Edits to a nanobody against a Cyanovirin-N domain-containing protein

The target was a Cyanovirin-N domain-containing protein from leotiomyceta, possibly a single domain of it.

Target sequence: MHLSTILTALTLASSVSAGFANSCSNCRLIINKAVAGYMVCDCKRTDGSTNTNADIHLGRCFGNNNGDLVPQLDGNFVHSCTVDALSPAAEHAWFLSVGCPRNDGSRHSYAVNLNAVGDISNNNGNLQCYGVN

Starting nanobody, numbered sequentially along the chain: DVQLVESGGGVVQPGGSLRLSCVASGYTNDFDDMGWYRQAPGKEREKVAHIILGIFTLYADSAKGRFTISRDESKNTVYLQMNSLRPEDTAAYYCRALDERSFRDYWGQGTLVTVSS

Computed backbone of the complex, before any changes:
Amino acid sequence: MHLSTILTALTLASSVSAGFANSCSNCRLIINKAVAGYMVCDCKRTDGSTNTNADIHLGRCFGNNNGDLVPQLDGNFVHSCTVDALSPAAEHAWFLSVGCPRNDGSRHSYAVNLNAVGDISNNNGNLQCYGVN
Amino acid sequence: DVQLVESGGGVVQPGGSLRLSCVASGYTNDFDDMGWYRQAPGKEREKVAHIILGIFTLYADSAKGRFTISRDESKNTVYLQMNSLRPEDTAAYYCRALDERSFRDYWGQGTLVTVSS
């Protein structure tokens, strides 16, 4: 059987913003085929309490550029891409597995560390990117 | 021209209940995500509850167990049933609708909820 190469291209466009995963945990996708692209986490507030249902539509944070998931305000990557899994890795890493079409009709399946790319942050228990939720 | 109009706010004693309504007009397609945000004096606006595709509900911790969001089958109206109200629920409550295709947000003017003894 042909092995699909999962290419984890972690090219460091250094995001200088503190990622959401420094203060959010237990992140999960809403895995219902009627709702795609929503991520929910437990996010700390500045008063020490935790919002256990902080959510964001990841389509507000990323677009699809010829098969690659790129940071883009309201890029709506879920319009064309599948969202396949969200997986924790080493502390403060959350890998989103996606399948995105290229312009030539092929699909690019790979994973991206949401804490390293995009402008996703926790503002007092509320997830946001580019200042929107 | 999409318009969202909230109603149902008012003054209520602690432990009381209110039902907020938000009627959408000028929109011919369903909104994918409708919900309620609130802003108390001196605080940032926070998401309270939203309903996605009319079926999947998400609540902030502060609302879970006390508030219930629902949407009518005509898809033009969303409700927030608020029970066991507390003084800290005092805020302006705003309806928000999101069209996922364009990610255009639509906001109501707000309805004031005051919980005081």
């Amino acid at each position: 059987m042909h092995l699909s190469t999962i290419l984890t291209a972690l090219t460091l466009a250094s995001s200088v913003s503190a990622g959401f995963a420094n203060s959010c945990s237990n992140c999960r996708l809403i895995i219902n085929k009627a709702v795609a692209g929503y991520m929910v986490c437990d996010c700390k507030r500045t008063d020490g309490s935790t919002n256990t249902n902080a959510d964001i539509h990841l389509g507000r944070c990323f677009g699809n550029n010829n098969g690659d998931l790129v940071p883009q305000l309201d890029g709506n990557f879920v319009h064309s891409c599948t969202v396949d899994a969200l997986s924790p890795a080493a502390e403060h890493a959350w890998f989103l597995s996606v399948g995105c079409p290229r312009n030539d009709g092929s699909r690019h399946s790979y994973a991206v560390n949401l804490n390293a790319v995009g402008d996703i942050s926790n503002n007092n228990g509320n997830l946001q990117c580019y200042g929107v939720n | 021209d999409v318009q969202l109009v909230e109603s149902g706010g008012g003054v209520v004693q602690p432990g009381g209940s209110l039902r907020l309504s938000c009627v959408a007009s000028g929109y011919t397609n369903d909104f994918d995500d409708m919900g309620w945000y609130r802003q108390a004096p001196g605080k940032e606006r926070e998401k309270v509850a939203h309903i996605i595709l009319g079926i999947f509900t998400l609540y902030a911790d502060s609302a879970k167990g006390r508030f219930t969001i629902s949407r009518d089958e005509s898809k033009n109206t969303v409700y927030l049933q608020m029970n066991s109200l507390r003084p800290e629920d005092t805020a302006a409550y705003y309806c928000r609708a999101l069209d996922e295709r364009s990610f255009r947000d639509y906001w109501g003017q707000g309805t004031l909820v005051t919980v005081s003894s």

All structures and outcomes here reflect a computed view of the interface rather than laboratory measurement.

Variant 1. Binder Asp33 in CDR1 was changed to Phe, and Phe103 in CDR3 to Tyr. Predicted binding was reduced, and the starting design remained the template. Phe33 lay against target Tyr38 but gave up the aspartate's hydrogen bond to it. Tyr103 kept the packing on target His57, Gly59, Arg60, Asp74 and Asn76, adding a hydrogen bond to Asn76. Binder Tyr37 and Lys47 lost their bonds to target Asn133. These polar losses may have outweighed the gain, but neither edit was tested alone.

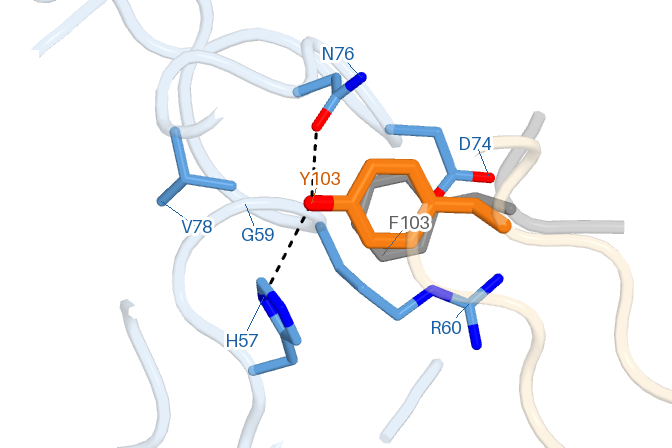
Phe103 to Tyr, with the old side chain gray, the new one orange, and target His57, Gly59, Arg60, Asp74 and Asn76 blue. These views use one predicted model apiece and draw its polar contacts as dashes; the discussion ignores those that don't recur across predictions.

Variant 2. Binder Asp33 was changed to Asn, and Leu53 in CDR2 to Pro. Predicted binding was essentially unchanged, and neither edit was kept. Asn33 preserved the hydrogen bond to target Tyr38, suggesting that this contact needed no negative charge. Leucine had covered target Ala34 and Val35, whereas the more compact proline reached only Val35.

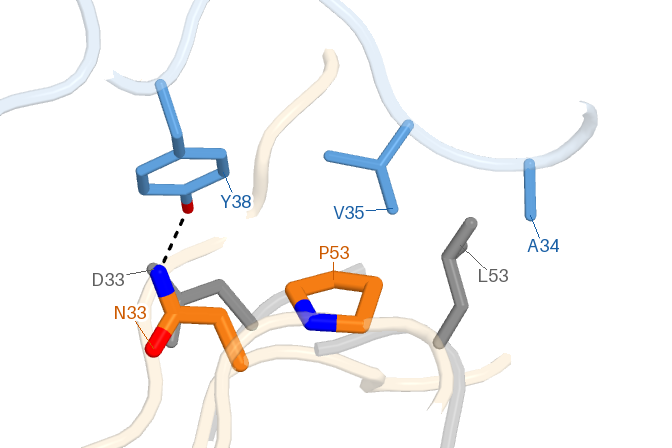
Leu53 to Pro and Asp33 to Asn, with target Ala34, Val35 and Tyr38.

Variant 3. Binder Asp33 was changed to Arg, and Phe56 in CDR2 to Val. Predicted affinity increased, and this variant became the template. Arg33 retained the hydrogen bond to target Tyr38, packed against that residue, and also bonded to target Asn133, including its backbone. Val56 met target Ile30 and Val35 just as phenylalanine had. Arginine's long reach plausibly made up for losses elsewhere, including the salt bridge from binder Asp105 to target Arg60, although the two edits were not separated.

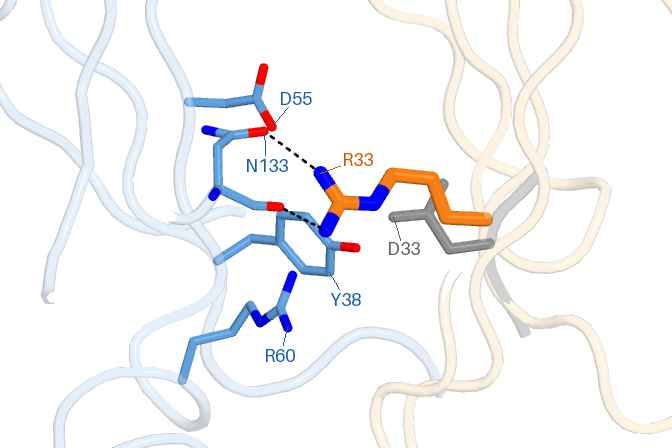
Asp33 to Arg, with target Tyr38, Asp55, Arg60 and Asn133.

Variant 4. Binder Asp105 in CDR3 was changed to Phe. Computed binding went down sharply, and the edit was dropped. Both side chains only grazed target Arg60, while binder Arg33 lost its hydrogen bond to target Tyr38. Removing a negative charge near Arg60 may have been costly, but the direct contacts did not explain so large a fall.

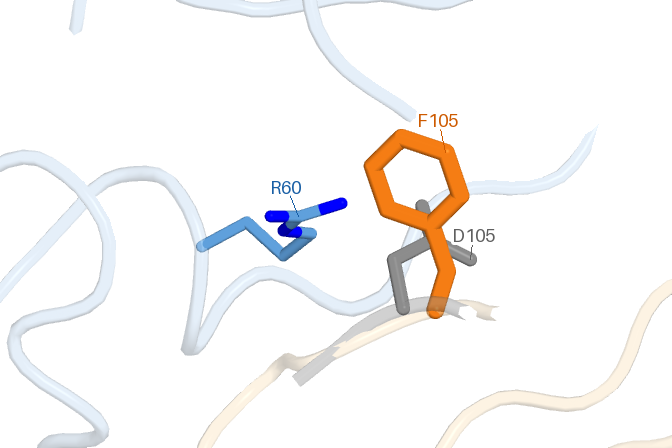
Asp105 to Phe, beside target Arg60.

Variant 5. In the binder's CDR2, Val56 was changed to Ile and Leu58 to Ile. Predicted affinity held about level, and the template was retained. Position 56 stayed on target Ile30 and traded target Val35 for Asn32. Ile58 rested on target Ile30 and Asp55, as leucine had. Both positions appeared to accept a similar aliphatic side chain.

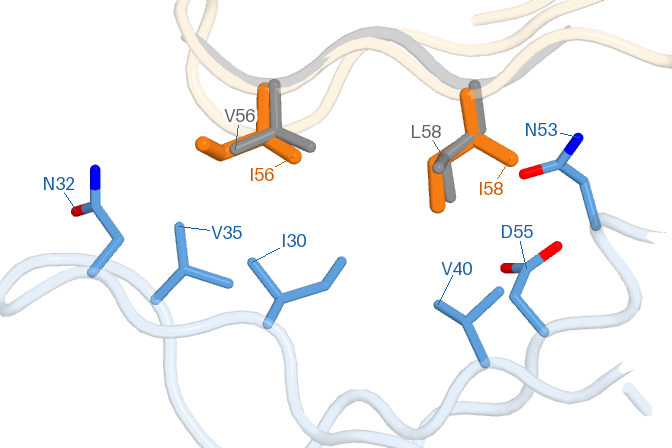
Val56 to Ile and Leu58 to Ile, with target Ile30, Asn32, Val35, Val40, Asn53 and Asp55.

Variant 6. Binder Arg33 was changed to Gln, and Arg96 in CDR3 to Gln. The variant was far inferior by the score and was set aside. Gln33 still hydrogen-bonded to target Tyr38, but no longer packed on it or reached target Asn133. Gln96 removed a positive charge near target Arg60, yet also lost the bond to the Asn133 backbone and found no lasting partner. Releasing Asn133 from both arginines was a likely cause, though the share of each edit was unresolved.

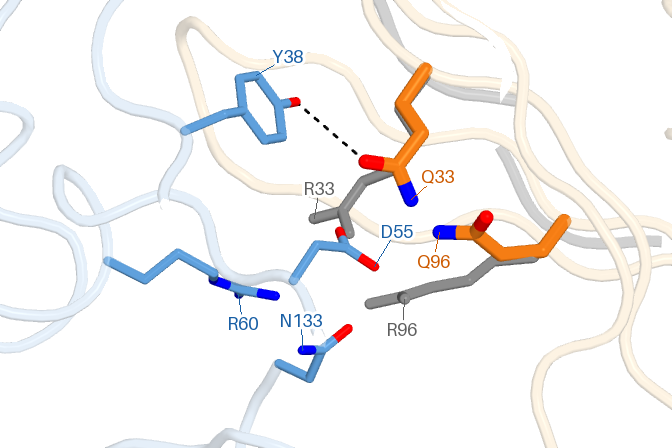
Arg33 to Gln and Arg96 to Gln, with target Tyr38, Asp55, Arg60 and Asn133.

Variant 7. Binder Leu98 in CDR3 was changed to Gln. Predicted binding was about the same, so the template stood. Leucine had only brushed target Arg60, and glutamine made similarly faint contact with Arg60 and Asn133. Binder Asp105 regained its salt bridge to Arg60, while binder Arg33 lost its hydrogen bond to target Tyr38. These shifts may have cancelled, or each may have mattered little.

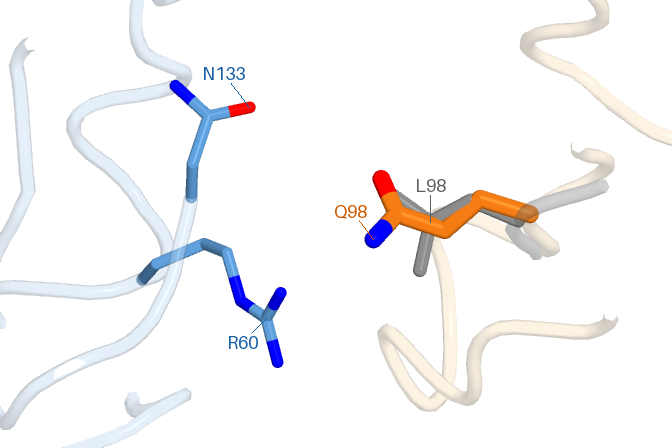
Leu98 to Gln, with target Arg60 and Asn133.

Variant 8. Binder His50 in CDR2 was changed to Pro. Predicted affinity decreased, and histidine was kept. His50 had hydrogen-bonded to target Asp55, whereas proline, which cannot donate such a bond, made no consistent contact. Binder Arg33 and Glu100 also lost their hydrogen bonds to target Tyr38, so proline may have disturbed the surrounding geometry as well.

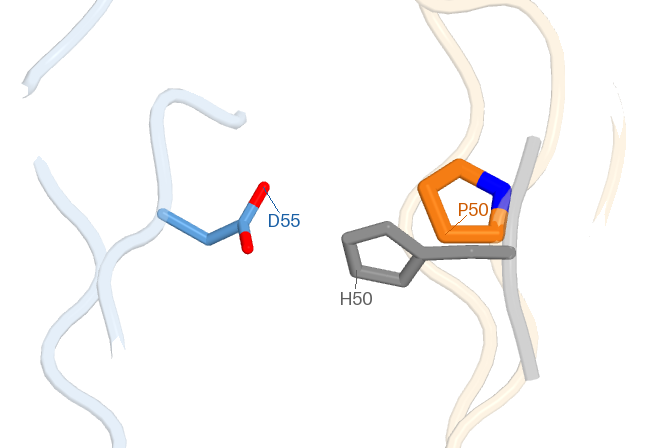
His50 to Pro, beside target Asp55.

Variant 9. In the binder's CDR1, Asn29 was changed to Ser and Asp32 to Gly. Computed binding went up, and both edits entered the template. Neither original residue had engaged the target persistently; Ser29 did not either, and Gly32 only skimmed target Tyr38. Packing shifted elsewhere, with binder Arg33, Ile52 and Leu58 settling on target Asn133, Ile30 and Val40 respectively, while some contact with target Ala34 and Val35 disappeared. Glycine's flexibility may have let the loop reseat, but the effect seemed indirect and could not be assigned to one edit.

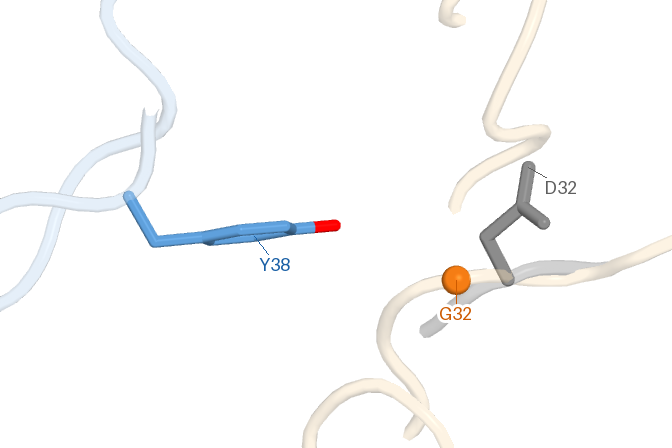
Asp32 to Gly, beside target Tyr38.

Variant 10. Binder Arg33 was changed to Thr, and Glu100 in CDR3 to Val. Predicted binding was reduced, and both edits were discarded. In the template, Arg33 packed on target Tyr38 and Asn133, hydrogen-bonded to Asn133 and formed a salt bridge with target Asp55. The short threonine kept only marginal contact with Tyr38. Val100 packed on target Tyr38 and His57 but could not reproduce glutamate's hydrogen bonds to them. Nonpolar contact apparently did not replace the combined polar losses.

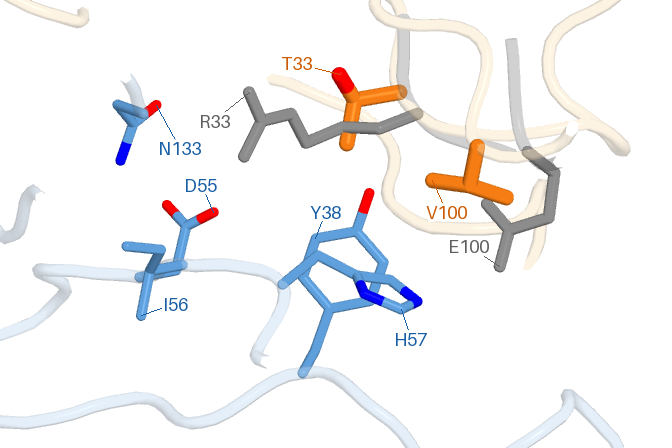
Arg33 to Thr and Glu100 to Val, with target Tyr38, Asp55, His57 and Asn133.

Variant 11. Binder Phe103 was changed to Met. This variant was superior by the score and became the template. Met103 kept the packing on target His57, Gly59, Asp74 and Asn76 and the backbone hydrogen bond to target Arg60, though it no longer packed on Arg60. New backbone hydrogen bonds joined binder Arg33 to target Tyr38 and binder Leu53 to target Asn32. Flexible methionine may have fitted this patch more easily than an aromatic ring, allowing the other loops to settle.

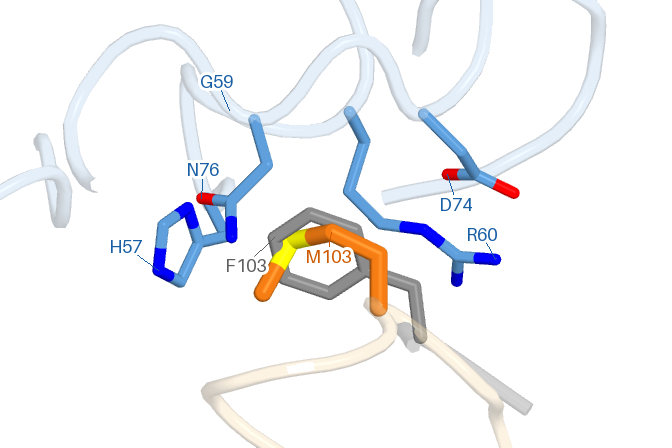
Phe103 to Met, with target His57, Gly59, Arg60, Asp74 and Asn76.

Variant 12. Binder Leu58 was changed to His. Predicted affinity decreased steeply, and leucine stayed. Its packing on target Val40, Asn53 and Asp55 gave way to a hydrogen bond from histidine to target Asn51. Binder Lys47 lost both its salt bridge to Asp55 and its bond to the Asn53 backbone, and binder Lys64 came near the similarly charged target Arg45. Given the tolerance of isoleucine in variant 5, this site seemed to prefer an aliphatic side chain to a polar ring.

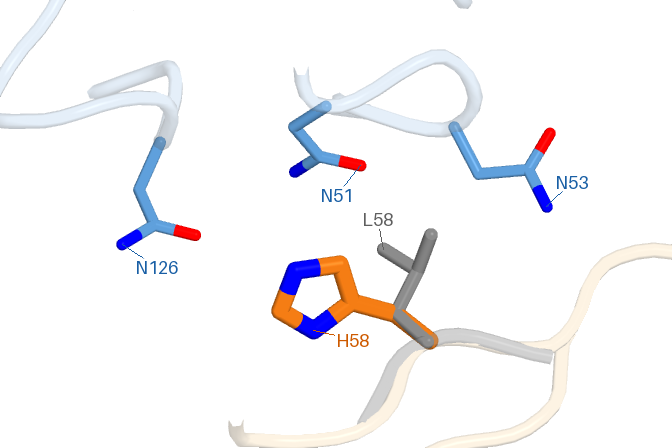
Leu58 to His, with the old binder laid onto the new pose beside target Asn51, Asn53 and Asn126.

Variant 13. Binder Val56 was changed to Tyr, and Arg96 to His. Computed binding hardly moved, and the edits were not adopted. Tyr56 stayed on target Ile30 and added packing on target Val40 and a hydrogen bond to target Arg28. His96 lost arginine's bond to target Asn133 along with its like-charge approach to target Arg60, and binder His50 let go of target Asp55. Gains and losses may have balanced.

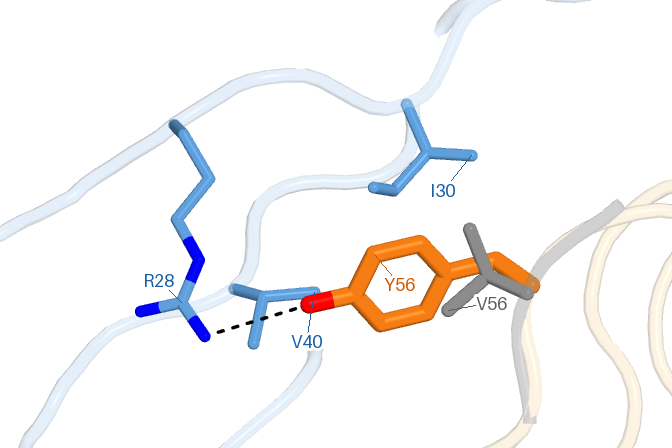
Val56 to Tyr, with target Arg28, Ile30 and Val40.

Variant 14. Binder Arg96 was changed to Tyr. Predicted binding was effectively unchanged, leaving the template in place. Tyrosine made only glancing contact with target Arg60, removing both a possible repulsion there and the hydrogen bond to target Asn133. Arg96 thus looked replaceable, which hinted that position 33 mattered more in variant 6, although the template and substitution differed.

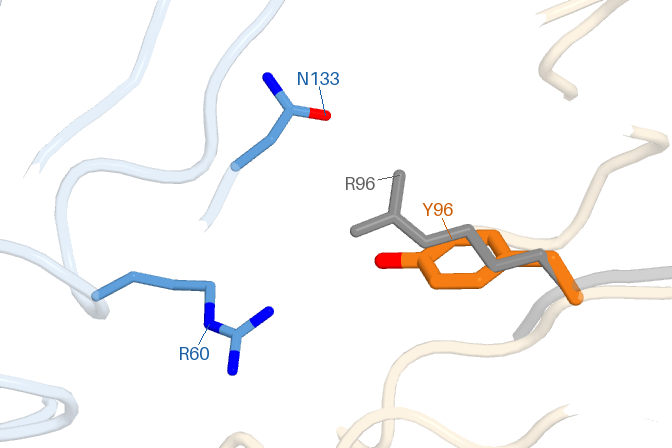
Arg96 to Tyr, with target Arg60 and Asn133.

Variant 15. Binder Ser102 in CDR3 was changed to Thr. The variant was comparable by the score and was not carried forward. Neither small hydroxyl side chain held a contact with the target, and the loss of a hydrogen bond from binder Arg33 to target Asn133 had no evident cost.

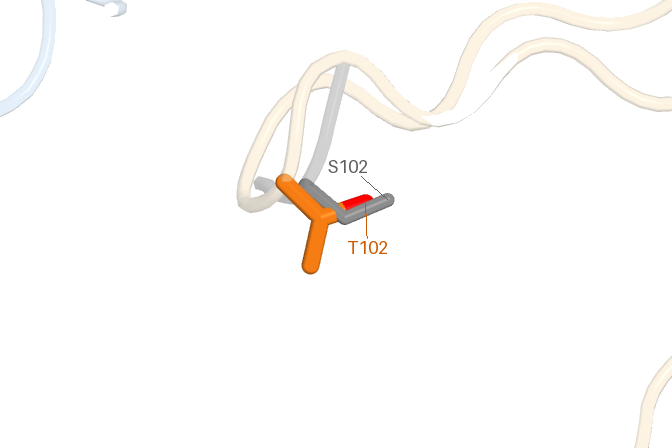
Ser102 to Thr, with no target residue near enough to be drawn.

The best design overall was variant 11, whose predicted binding was greatly improved over the start, with a confidently modelled interface. It carried Asn29 to Ser, Asp32 to Gly, Asp33 to Arg, Phe56 to Val and Phe103 to Met.

Final sequence: DVQLVESGGGVVQPGGSLRLSCVASGYTSDFGRMGWYRQAPGKEREKVAHIILGIVTLYADSAKGRFTISRDESKNTVYLQMNSLRPEDTAAYYCRALDERSMRDYWGQGTLVTVSS

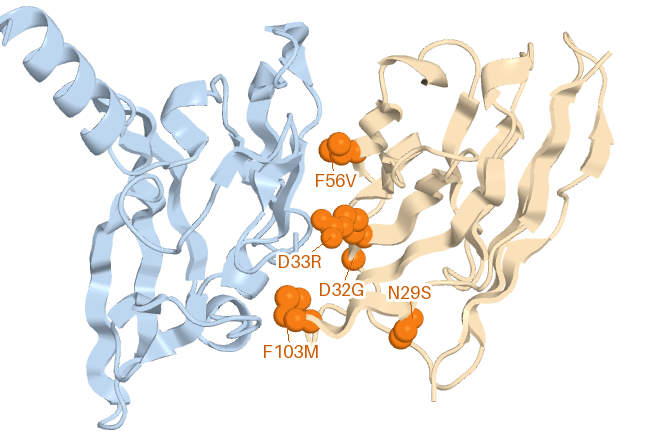
The whole final complex, with the target pale blue, the binder pale orange and the side chains that differ from the start as orange spheres.

The predictions favored a polar network around target Tyr38, Asp55, His57 and Asn133. On the binder, this meant a long, positive arginine at 33, a hydrogen-bonding histidine at 50 and glutamate at 100, with Lys47 also pairing with target Asp55. The evidence for positions 33 and 100 came from paired edits, as did that for the small Ser29 and Gly32. Around this network, the predictions favored an aliphatic residue at binder position 58 against target Val40, Asn53 and Asp55, flexible methionine at 103 against target His57, Gly59, Asp74 and Asn76, and aspartate at 105 near target Arg60.

Binder positions 53, 56, 96, 98 and 102 tolerated the substitutions tried, apart from Gln96 when paired with Gln33. The predictions argued against proline at 50, against replacing Arg33 with a shorter neutral residue while also removing Arg96 or Glu100, and strongly against histidine at 58 or phenylalanine at 105.